# Tuning a minibinder against an ester cyclase

The target was an ester cyclase from Actinomycetota: MAQADSPDETGATGKHLVRRLIDEVMNGGRLDVLEELYAPESVVAARRWIEPFRVAFPDVHMEIVTLVAEYAVVAGRFRCSATHLGSWRGRAATGRRFRNVDEAYFFTIRDRRIASAWGLEDNDRRRRHLGM

The starting design was this 75-residue minibinder: DDDDDRRRSRDLLLRLFRYALDILQNYGNSFDFFFFGSDDDDDDFDDFDDDDERRRAQQAFRDFLREMIALLERR

Backbone model:
């Protein structure tokens, strides 16, 4: 049984990277892990995306609803919940909580790392929950 | 079993791409959309402060989704 680089192996690697992103970085707060998950040219962008969110919502919990891959693309649906404990989008912490906000992301994998992603977030619902 | 799993995965992926395309077309004011990656990509992903910038990004996202759908529907 050979373990050659196949579309299935690339997809499994990509899903593993996204699971680590969710579990270790988003839920666990380990921003140092980003350098292991993202292509070197994308790490700065990923940190600039994630770090302010973690500052605003340090208790964030993201649930993986669906995670699927085809070779170099990993798609996921997530539910996000947190308490507004830091500044977010120019608004000081409200102390309010949002729950189960829908997000979807489409990650492109290159060289066994996340190179880019398109994302969708129901931020209208998030803002409503926070009174924004 | 493996063939069934691959077919199931492709079907699910197609559903996710179509779900996203539907959101962009019908719920674009309710959902925010983002892109990040490459060397000089930075915080342009976030709100797309400029209406022209937002329109261009939304079209690029739709184009990406349509390309992925087309690829998966080919044999």
């Amino acid at each position: 049984m050979a373990q050659a680089d196949s579309p299935d192996e690339t997809g499994a690697t990509g899903k593993h990277l996204v699971r680590r992103l969710i579990d270790e970085v988003m839920n666990g707060g380990r921003l140092d892990v980003l350098e292991e998950l993202y292509a070197p040219e994308s790490v700065v962008a990923a940190r600039r995306w994630i770090e302010p969110f973690r500052v605003a919502f340090p208790d964030v919990h993201m649930e993986i609803v669906t995670l699927v891959a085809e070779y170099a693309v990993v798609a996921g649906r997530f539910r996000c919940s947190a308490t507004h404990l830091g500044s977010w989008r120019g608004r000081a912490a409200t102390g309010r909580r949002f729950r189960n906000v829908d997000e979807a992301y489409f990650f492109t994998i290159r060289d066994r790392r996340i190179a880019s992603a398109w994302g969708l977030e129901d931020n209208d619902r998030r803002r409503r929950h926070l009174g924004m | 079993d493996d063939d069934d799993d691959r077919r199931r995965s492709r079907d699910l992926l197609l559903r996710l791409f179509r779900y996203a395309l539907d959101i962009l077309q019908n719920y674009g004011n309710s959902f925010d959309f983002f892109f990040f990656g490459s060397d000089d990509d930075d915080d342009d992903f976030d709100d797309f402060d400029d209406d022209d910038e937002r329109r261009r990004a939304q079209q690029a996202f739709r184009d990406f989704l349509r390309e992925m759908i087309a690829l998966l529907e080919r044999r």

The binder laid two helices across a target sheet bearing Val68, Phe106, Trp118 and Leu120, while its own strand paired with target residues 117 to 121. All structures and binding effects here are model predictions, not experimental findings.

Each variant was compared with the baseline, the best design up to that point. Substituted positions always belong to the binder.

## Lysine in place of Ser30, asparagine in place of Asp32

Ser30 made a backbone hydrogen bond with target Asp124, and Asp32 formed salt bridges with target Arg89 and Arg127. The pair seemed inconsequential for predicted binding. Lys30 rested against Asp124, while Asn32 lost the bridges but kept its backbone bond to target Glu121. The bridges may have been worth little, as is common for charges exposed to water.

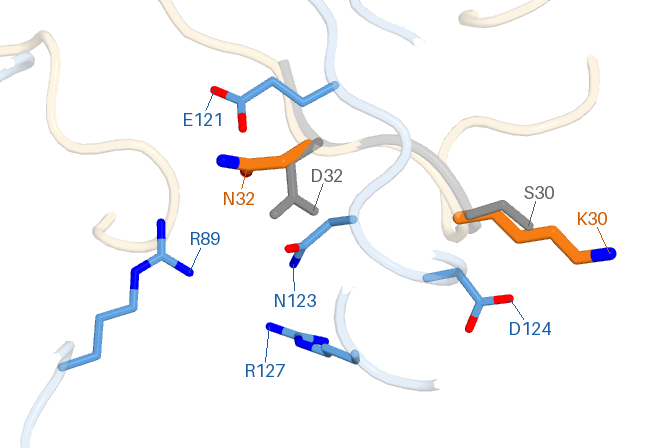
Positions 30 and 32 near target Arg89, Asp124 and Arg127, with old side chains gray, new ones orange and the target blue. In every panel, a dashed line is a polar contact in that particular model; some don't hold up in repeat predictions, and the text doesn't count them.

## Leucine in place of Phe36, asparagine in place of Asp39, serine in place of Ala57

Phe36 lay against target Tyr38, Trp49 and Ala117; Asp39 grazed target Glu41, and Ala57 target Trp118. With these substitutions, modelled binding stayed about the same. Leu36 kept Trp49 and the backbone bond to Ala117, and Asn39 hydrogen-bonded to the target backbone around Glu41. Gains and losses may have cancelled.

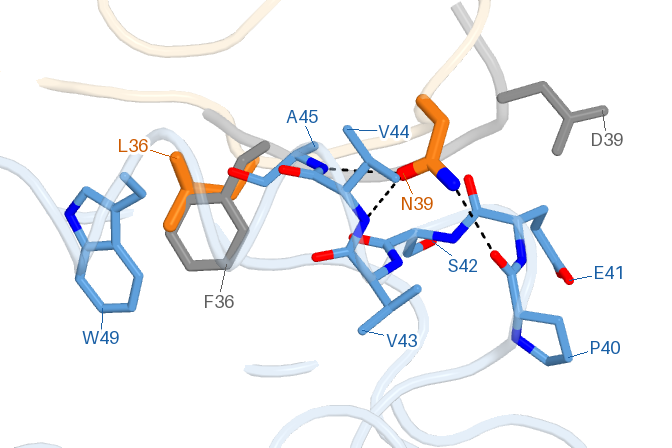
Leu36 and Asn39 beside target Trp49 and residues 40 to 45.

## Tryptophan in place of Phe31, asparagine in place of Phe35

Phe31 covered target Leu120, Glu121 and Asp122, and Phe35 covered target Ser116, Ala117 and Trp118. This variant was predicted to bind about as tightly as the baseline. Trp31 also reached target Asp102, while Asn35 still met Trp118 and hydrogen-bonded to the Ala117 backbone, perhaps making up for the missing ring.

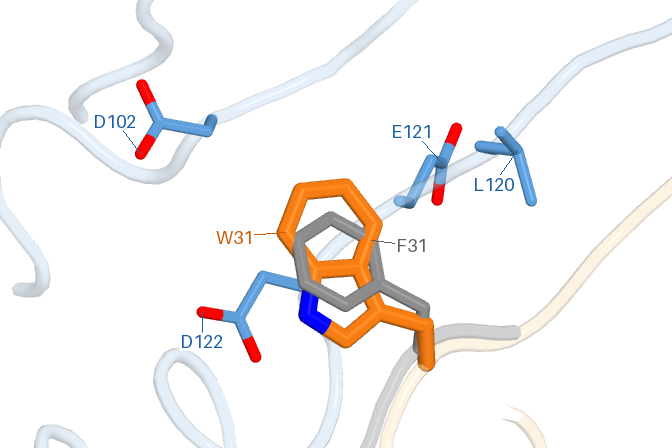
Tryptophan in place of Phe31, by target Asp102 and residues 120 to 122.

## Glutamate in place of Asp32, histidine in place of Phe33, tryptophan in place of Phe34

Asp32 held its salt bridges, Phe33 only brushed target Gly119 and Leu120, and Phe34 nestled against target Trp49, Gly119 and Glu121. Under these substitutions, predicted affinity fell sharply. The contacts did not explain it: Glu32 kept the bridges, His33 stayed peripheral, and Trp34 even added target Tyr105.

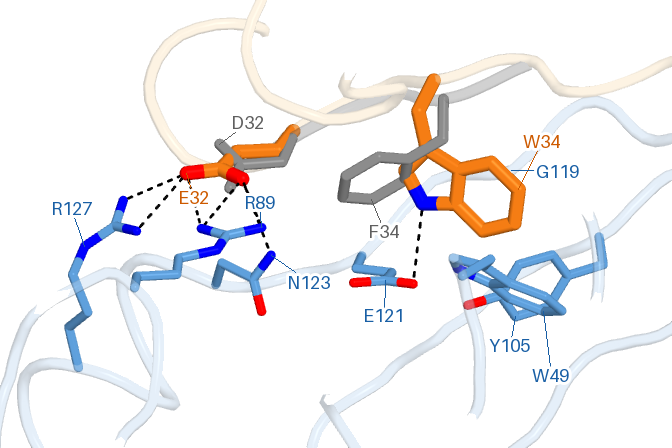
Trp34 and Glu32 among target Trp49, Arg89, Tyr105, Glu121 and Arg127.

## Methionine in place of Leu13, asparagine in place of Asp32

Leu13 touched target Val68, Glu70 and Ala75, and Asp32 bridged to the target's arginines. The pair made for a better predicted binder and became the baseline. Met13 extended to target Ala69 and Val73, and binder Ser9 gained a hydrogen bond to Glu70. Asn32 again gave up the bridges. Since it had appeared in a neutral variant, methionine's flexible reach was the likelier cause, though it was never tested alone.

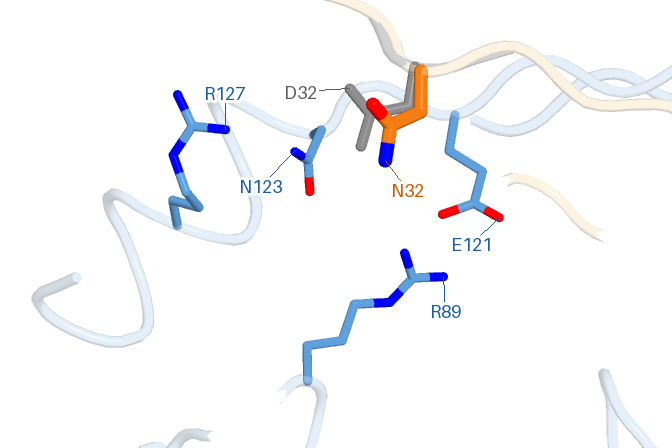
Asparagine in place of Asp32, near target Arg89, Glu121, Asn123 and Arg127.

## Threonine in place of Ala20, isoleucine in place of Phe61

Both old residues touched target Phe106, and Phe61 also met target Trp118, Gly119 and Leu120. The substitutions appeared highly unfavorable to predicted binding, and the binder could no longer be placed reliably. Threonine may have crowded a tight spot, or isoleucine may have left the aromatic patch poorly covered.

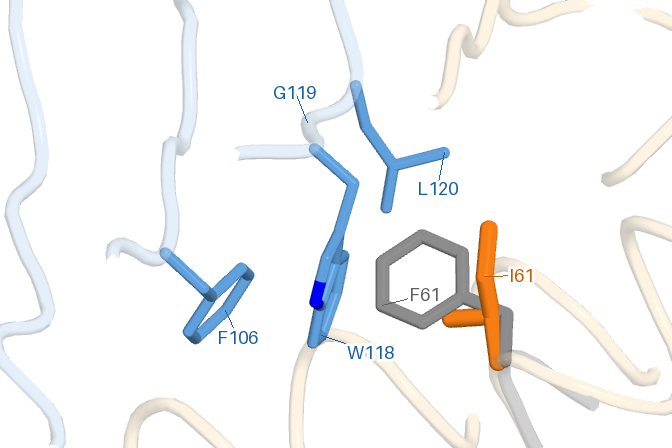
The site of isoleucine in place of Phe61, with target Phe106, Trp118 and Leu120.

## Tyrosine in place of Gly37, phenylalanine in place of Leu65

Gly37 skimmed target Ser42, Ala115 and Ser116, while Leu65 sat against target Phe106. With both replaced, modelled binding weakened greatly. Tyr37 met Ser116 and Phe65 added target Leu120, but binder Phe35 lost Ser116 and binder Phe61 lost Phe106. The larger rings may have displaced well-seated neighbors.

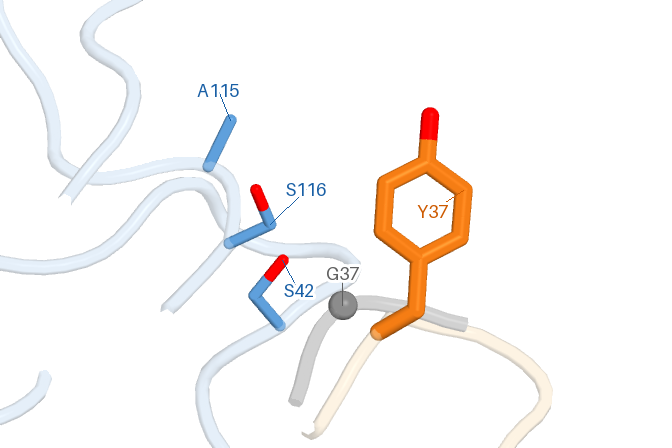
Tyrosine in place of Gly37, beside target Ser42, Ala115 and Ser116.

## Valine in place of Leu16, proline in place of Phe34, lysine in place of Gly37

Leu16 touched target Ala75 and Arg77, Phe34 made a backbone bond with target Gly119, and Gly37 sat just beyond the strand. This variant was expected to bind far less tightly, and no dependable arrangement of the complex emerged. Proline lacks the amide hydrogen used in strand pairing, making it a natural suspect, though either companion could have contributed.

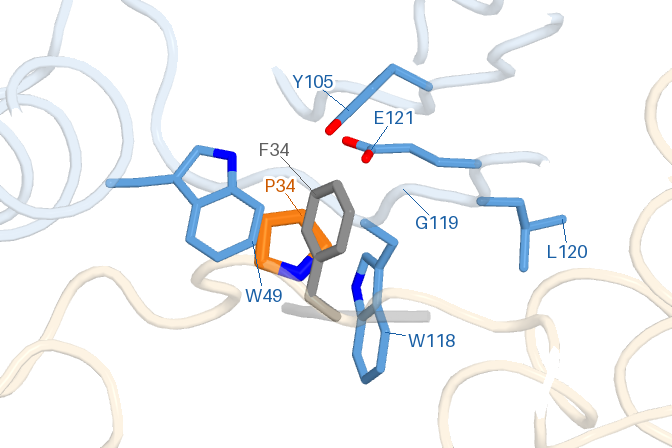
The site of proline in place of Phe34, with target Trp49, Tyr105 and Gly119.

## Phenylalanine in place of Asn32, tyrosine in place of Phe64, glutamine in place of Arg75

Asn32 leaned on target Asn123, Phe64 on target Val73, Phe106 and Trp118, and Arg75 formed a salt bridge with target Glu70. Predicted affinity held steady. Phe32 picked up target Trp49, Tyr64 lost Val73, and Gln75 traded the bridge for a hydrogen bond to target Tyr71. These exchanges may have balanced out.

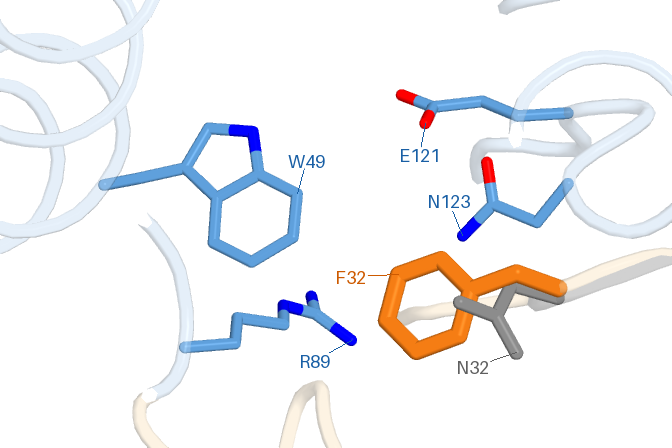
Phenylalanine in place of Asn32, near target Trp49, Glu121 and Asn123.

## Arginine in place of Phe33, methionine in place of Phe34

Phe33 had only glancing target contact, whereas Phe34 lay among target Trp49, Tyr105, Gly119 and Glu121. The pair made for a much worse predicted binder. Arg33 had no lasting contact, Met34 lost the backbone bond to Gly119, and binder Ser30 lost its backbone bonds to target Asn123 and Asp124. The strand seemed to have come partly unpaired, perhaps because Phe33 had supported it.

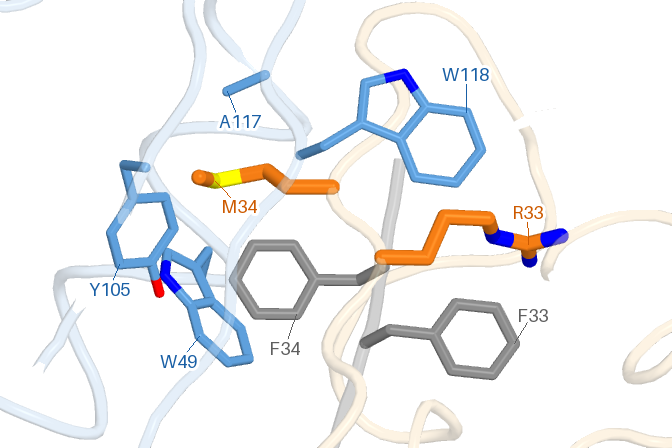
Met34 and Arg33 with target Trp49, Tyr105 and Trp118, the old binder laid onto the new pose.

## Lysine in place of Ser30, tryptophan in place of both Phe31 and Phe64

Ser30 hydrogen-bonded to target Asn123 and Asp124, Phe31 covered target residues 120 to 122, and Phe64 met target Val73, Phe106 and Trp118. The trio appeared favorable to predicted binding and was carried forward as the baseline. Lys30 stayed against Asp124, Trp31 added target Asp102, and Trp64 kept the same partners. Broader rings may have buried more surface. Lys30 and Trp31 had each appeared in neutral variants, which pointed to Trp64 or the combination.

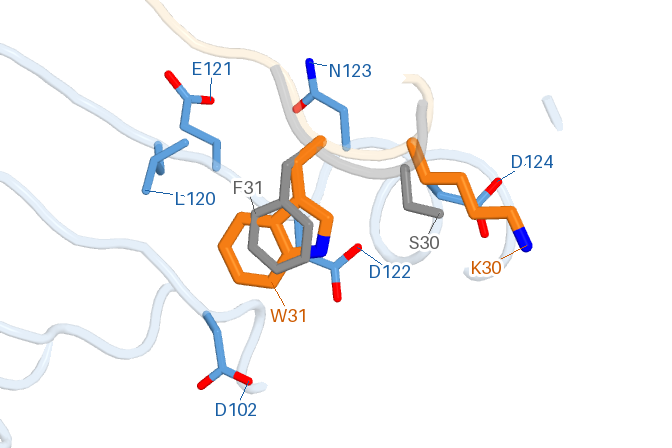
Trp31 and Lys30 along target Asp102 and residues 120 to 124.

## Histidine in place of Phe35, isoleucine in place of Phe36, serine in place of Ala60

Phe35 and Ala60 touched target Trp118, and Phe36 touched target Tyr38 and Ala117. With these substitutions, modelled binding was essentially unchanged. His35 and Ser60 still met Trp118, while Ile36 shifted to target Ala45, Ala46 and Trp49. Its backbone bond to Ala117 survived, which may have mattered more than the ring.

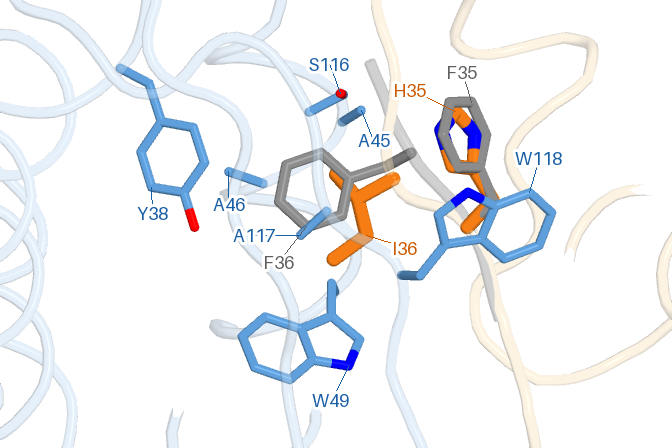
Ile36 and His35 near target Ala45, Trp49, Ala117 and Trp118.

## Valine in place of Leu12, histidine in place of Phe34

Leu12 rested on target Val68, and Phe34 sat by target Trp49 and Tyr105. The variant was predicted to hold the target about as tightly as the baseline. Val12 still reached Val68. His34 hydrogen-bonded to Tyr105 and preserved the backbone bond to target Gly119, apparently an adequate stand-in for phenylalanine.

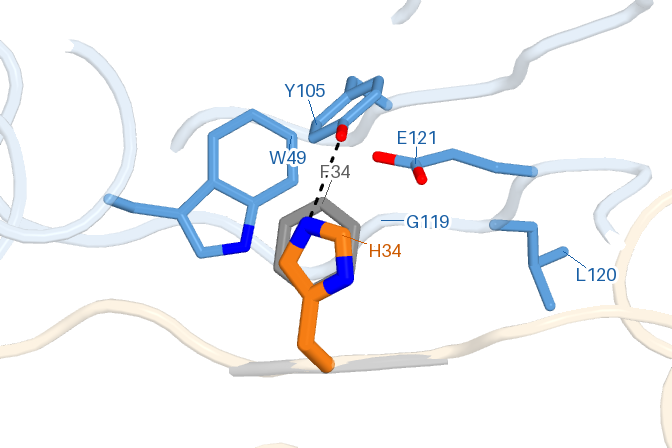
Histidine in place of Phe34, with target Trp49, Tyr105, Gly119 and Glu121.

## Leucine in place of Phe35, valine in place of Phe36, glycine in place of Ala60

Phe35 spanned target residues 116 to 118, Phe36 paired with target Ala117, and Ala60 abutted target Trp118. Computed affinity stayed level. Leu35 kept Trp118, Val36 met target Ala45 and Trp49 with its pairing intact, and Gly60 lost contact. This end of the strand again seemed tolerant of smaller side chains.

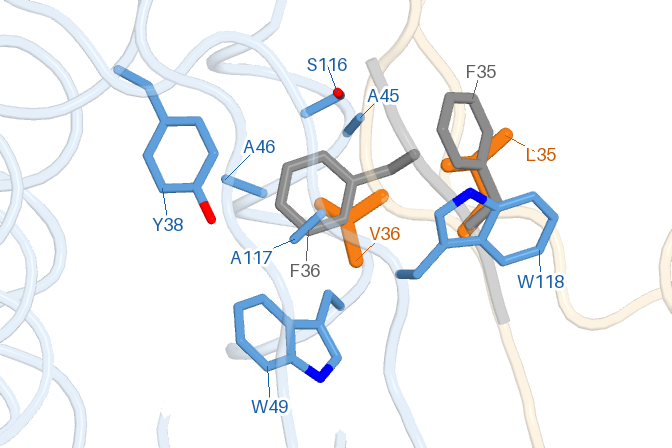
Val36 and Leu35 near target Ala45, Trp49, Ala117 and Trp118.

## Leucine in place of Lys30, lysine in place of Leu72, alanine in place of Arg75

Lys30 lay against target Asp124, while Leu72 and Arg75 both engaged target Glu70 and Tyr71. These substitutions made for a worse predicted binder. Leu30 kept its contacts and Lys72 formed a salt bridge to Glu70, but binder residues 71, 72 and 75 all let go of Tyr71. Uncovering that ring may have cost more than the new bridge returned.

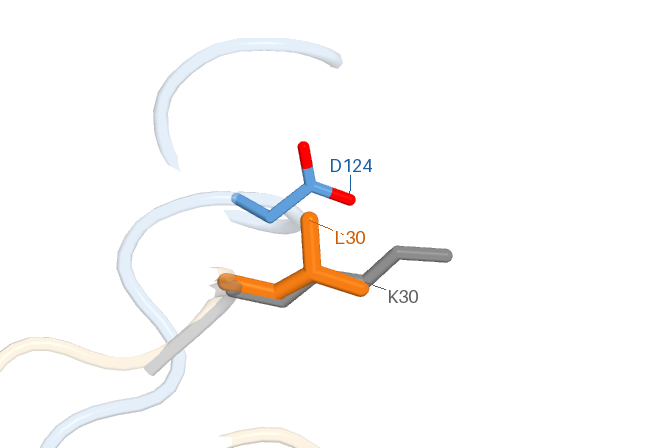
Leucine in place of Lys30, beside target Asp124.

## Methionine in place of Phe34, glutamine in place of Asp44

Phe34 touched target Trp49, Tyr105, Gly119 and Glu121, while Asp44 had no regular partner. The pair seemed to make little difference to predicted binding. Met34 retained those contacts and the Gly119 backbone bond, and Gln44 just brushed Trp49. This cast suspicion on Arg33 in the earlier Met34 variant, although the baselines differed.

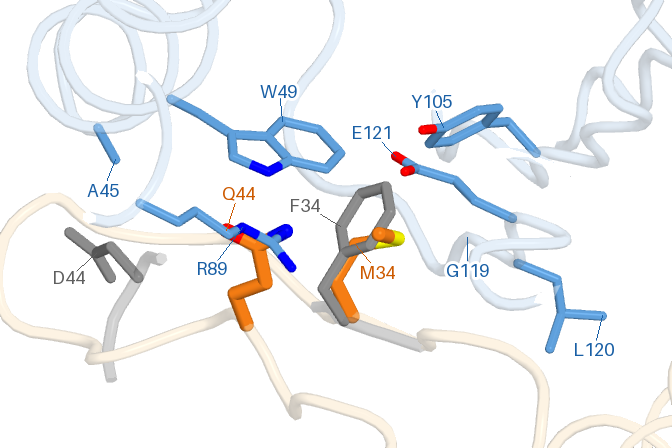
Met34 and Gln44 near target Trp49, Tyr105 and Gly119.

## The final design and what the target wants

The best design carried Met13, Lys30, Trp31, Asn32 and Trp64. It was predicted to bind better than the start, with a confidently modelled interface.

Its sequence was: DDDDDRRRSRDLMLRLFRYALDILQNYGNKWNFFFFGSDDDDDDFDDFDDDDERRRAQQAFRDWLREMIALLERR

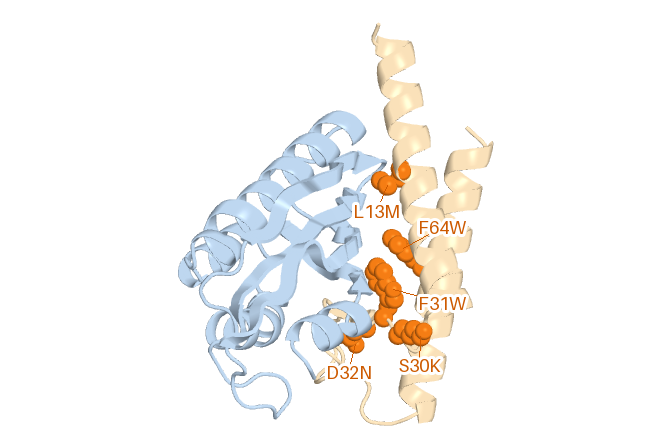
The final complex, with the target pale blue, the binder pale orange and the changed side chains as orange spheres.

The predictions favor hydrophobic cover for the target's sheet: methionine at binder position 13 over target Val68 and Val73, and Phe61 and Trp64 against target Phe106 and Trp118. They also favor Trp31 over target Leu120, and a helix end that keeps hold of target Glu70 and Tyr71.

Along the binder strand, the predictions favor intact backbone pairing from positions 32, 34 and 36 to target Glu121, Gly119 and Ala117. Position 32 needed no charge, 34 accepted phenylalanine, histidine or methionine, and 35 and 36 tolerated smaller residues.

The changes to avoid, though each was seen only in combination, are polar residues at binder position 33, proline or tryptophan at 34, large side chains at 37, phenylalanine at 65, and branched replacements for Ala20 and Phe61.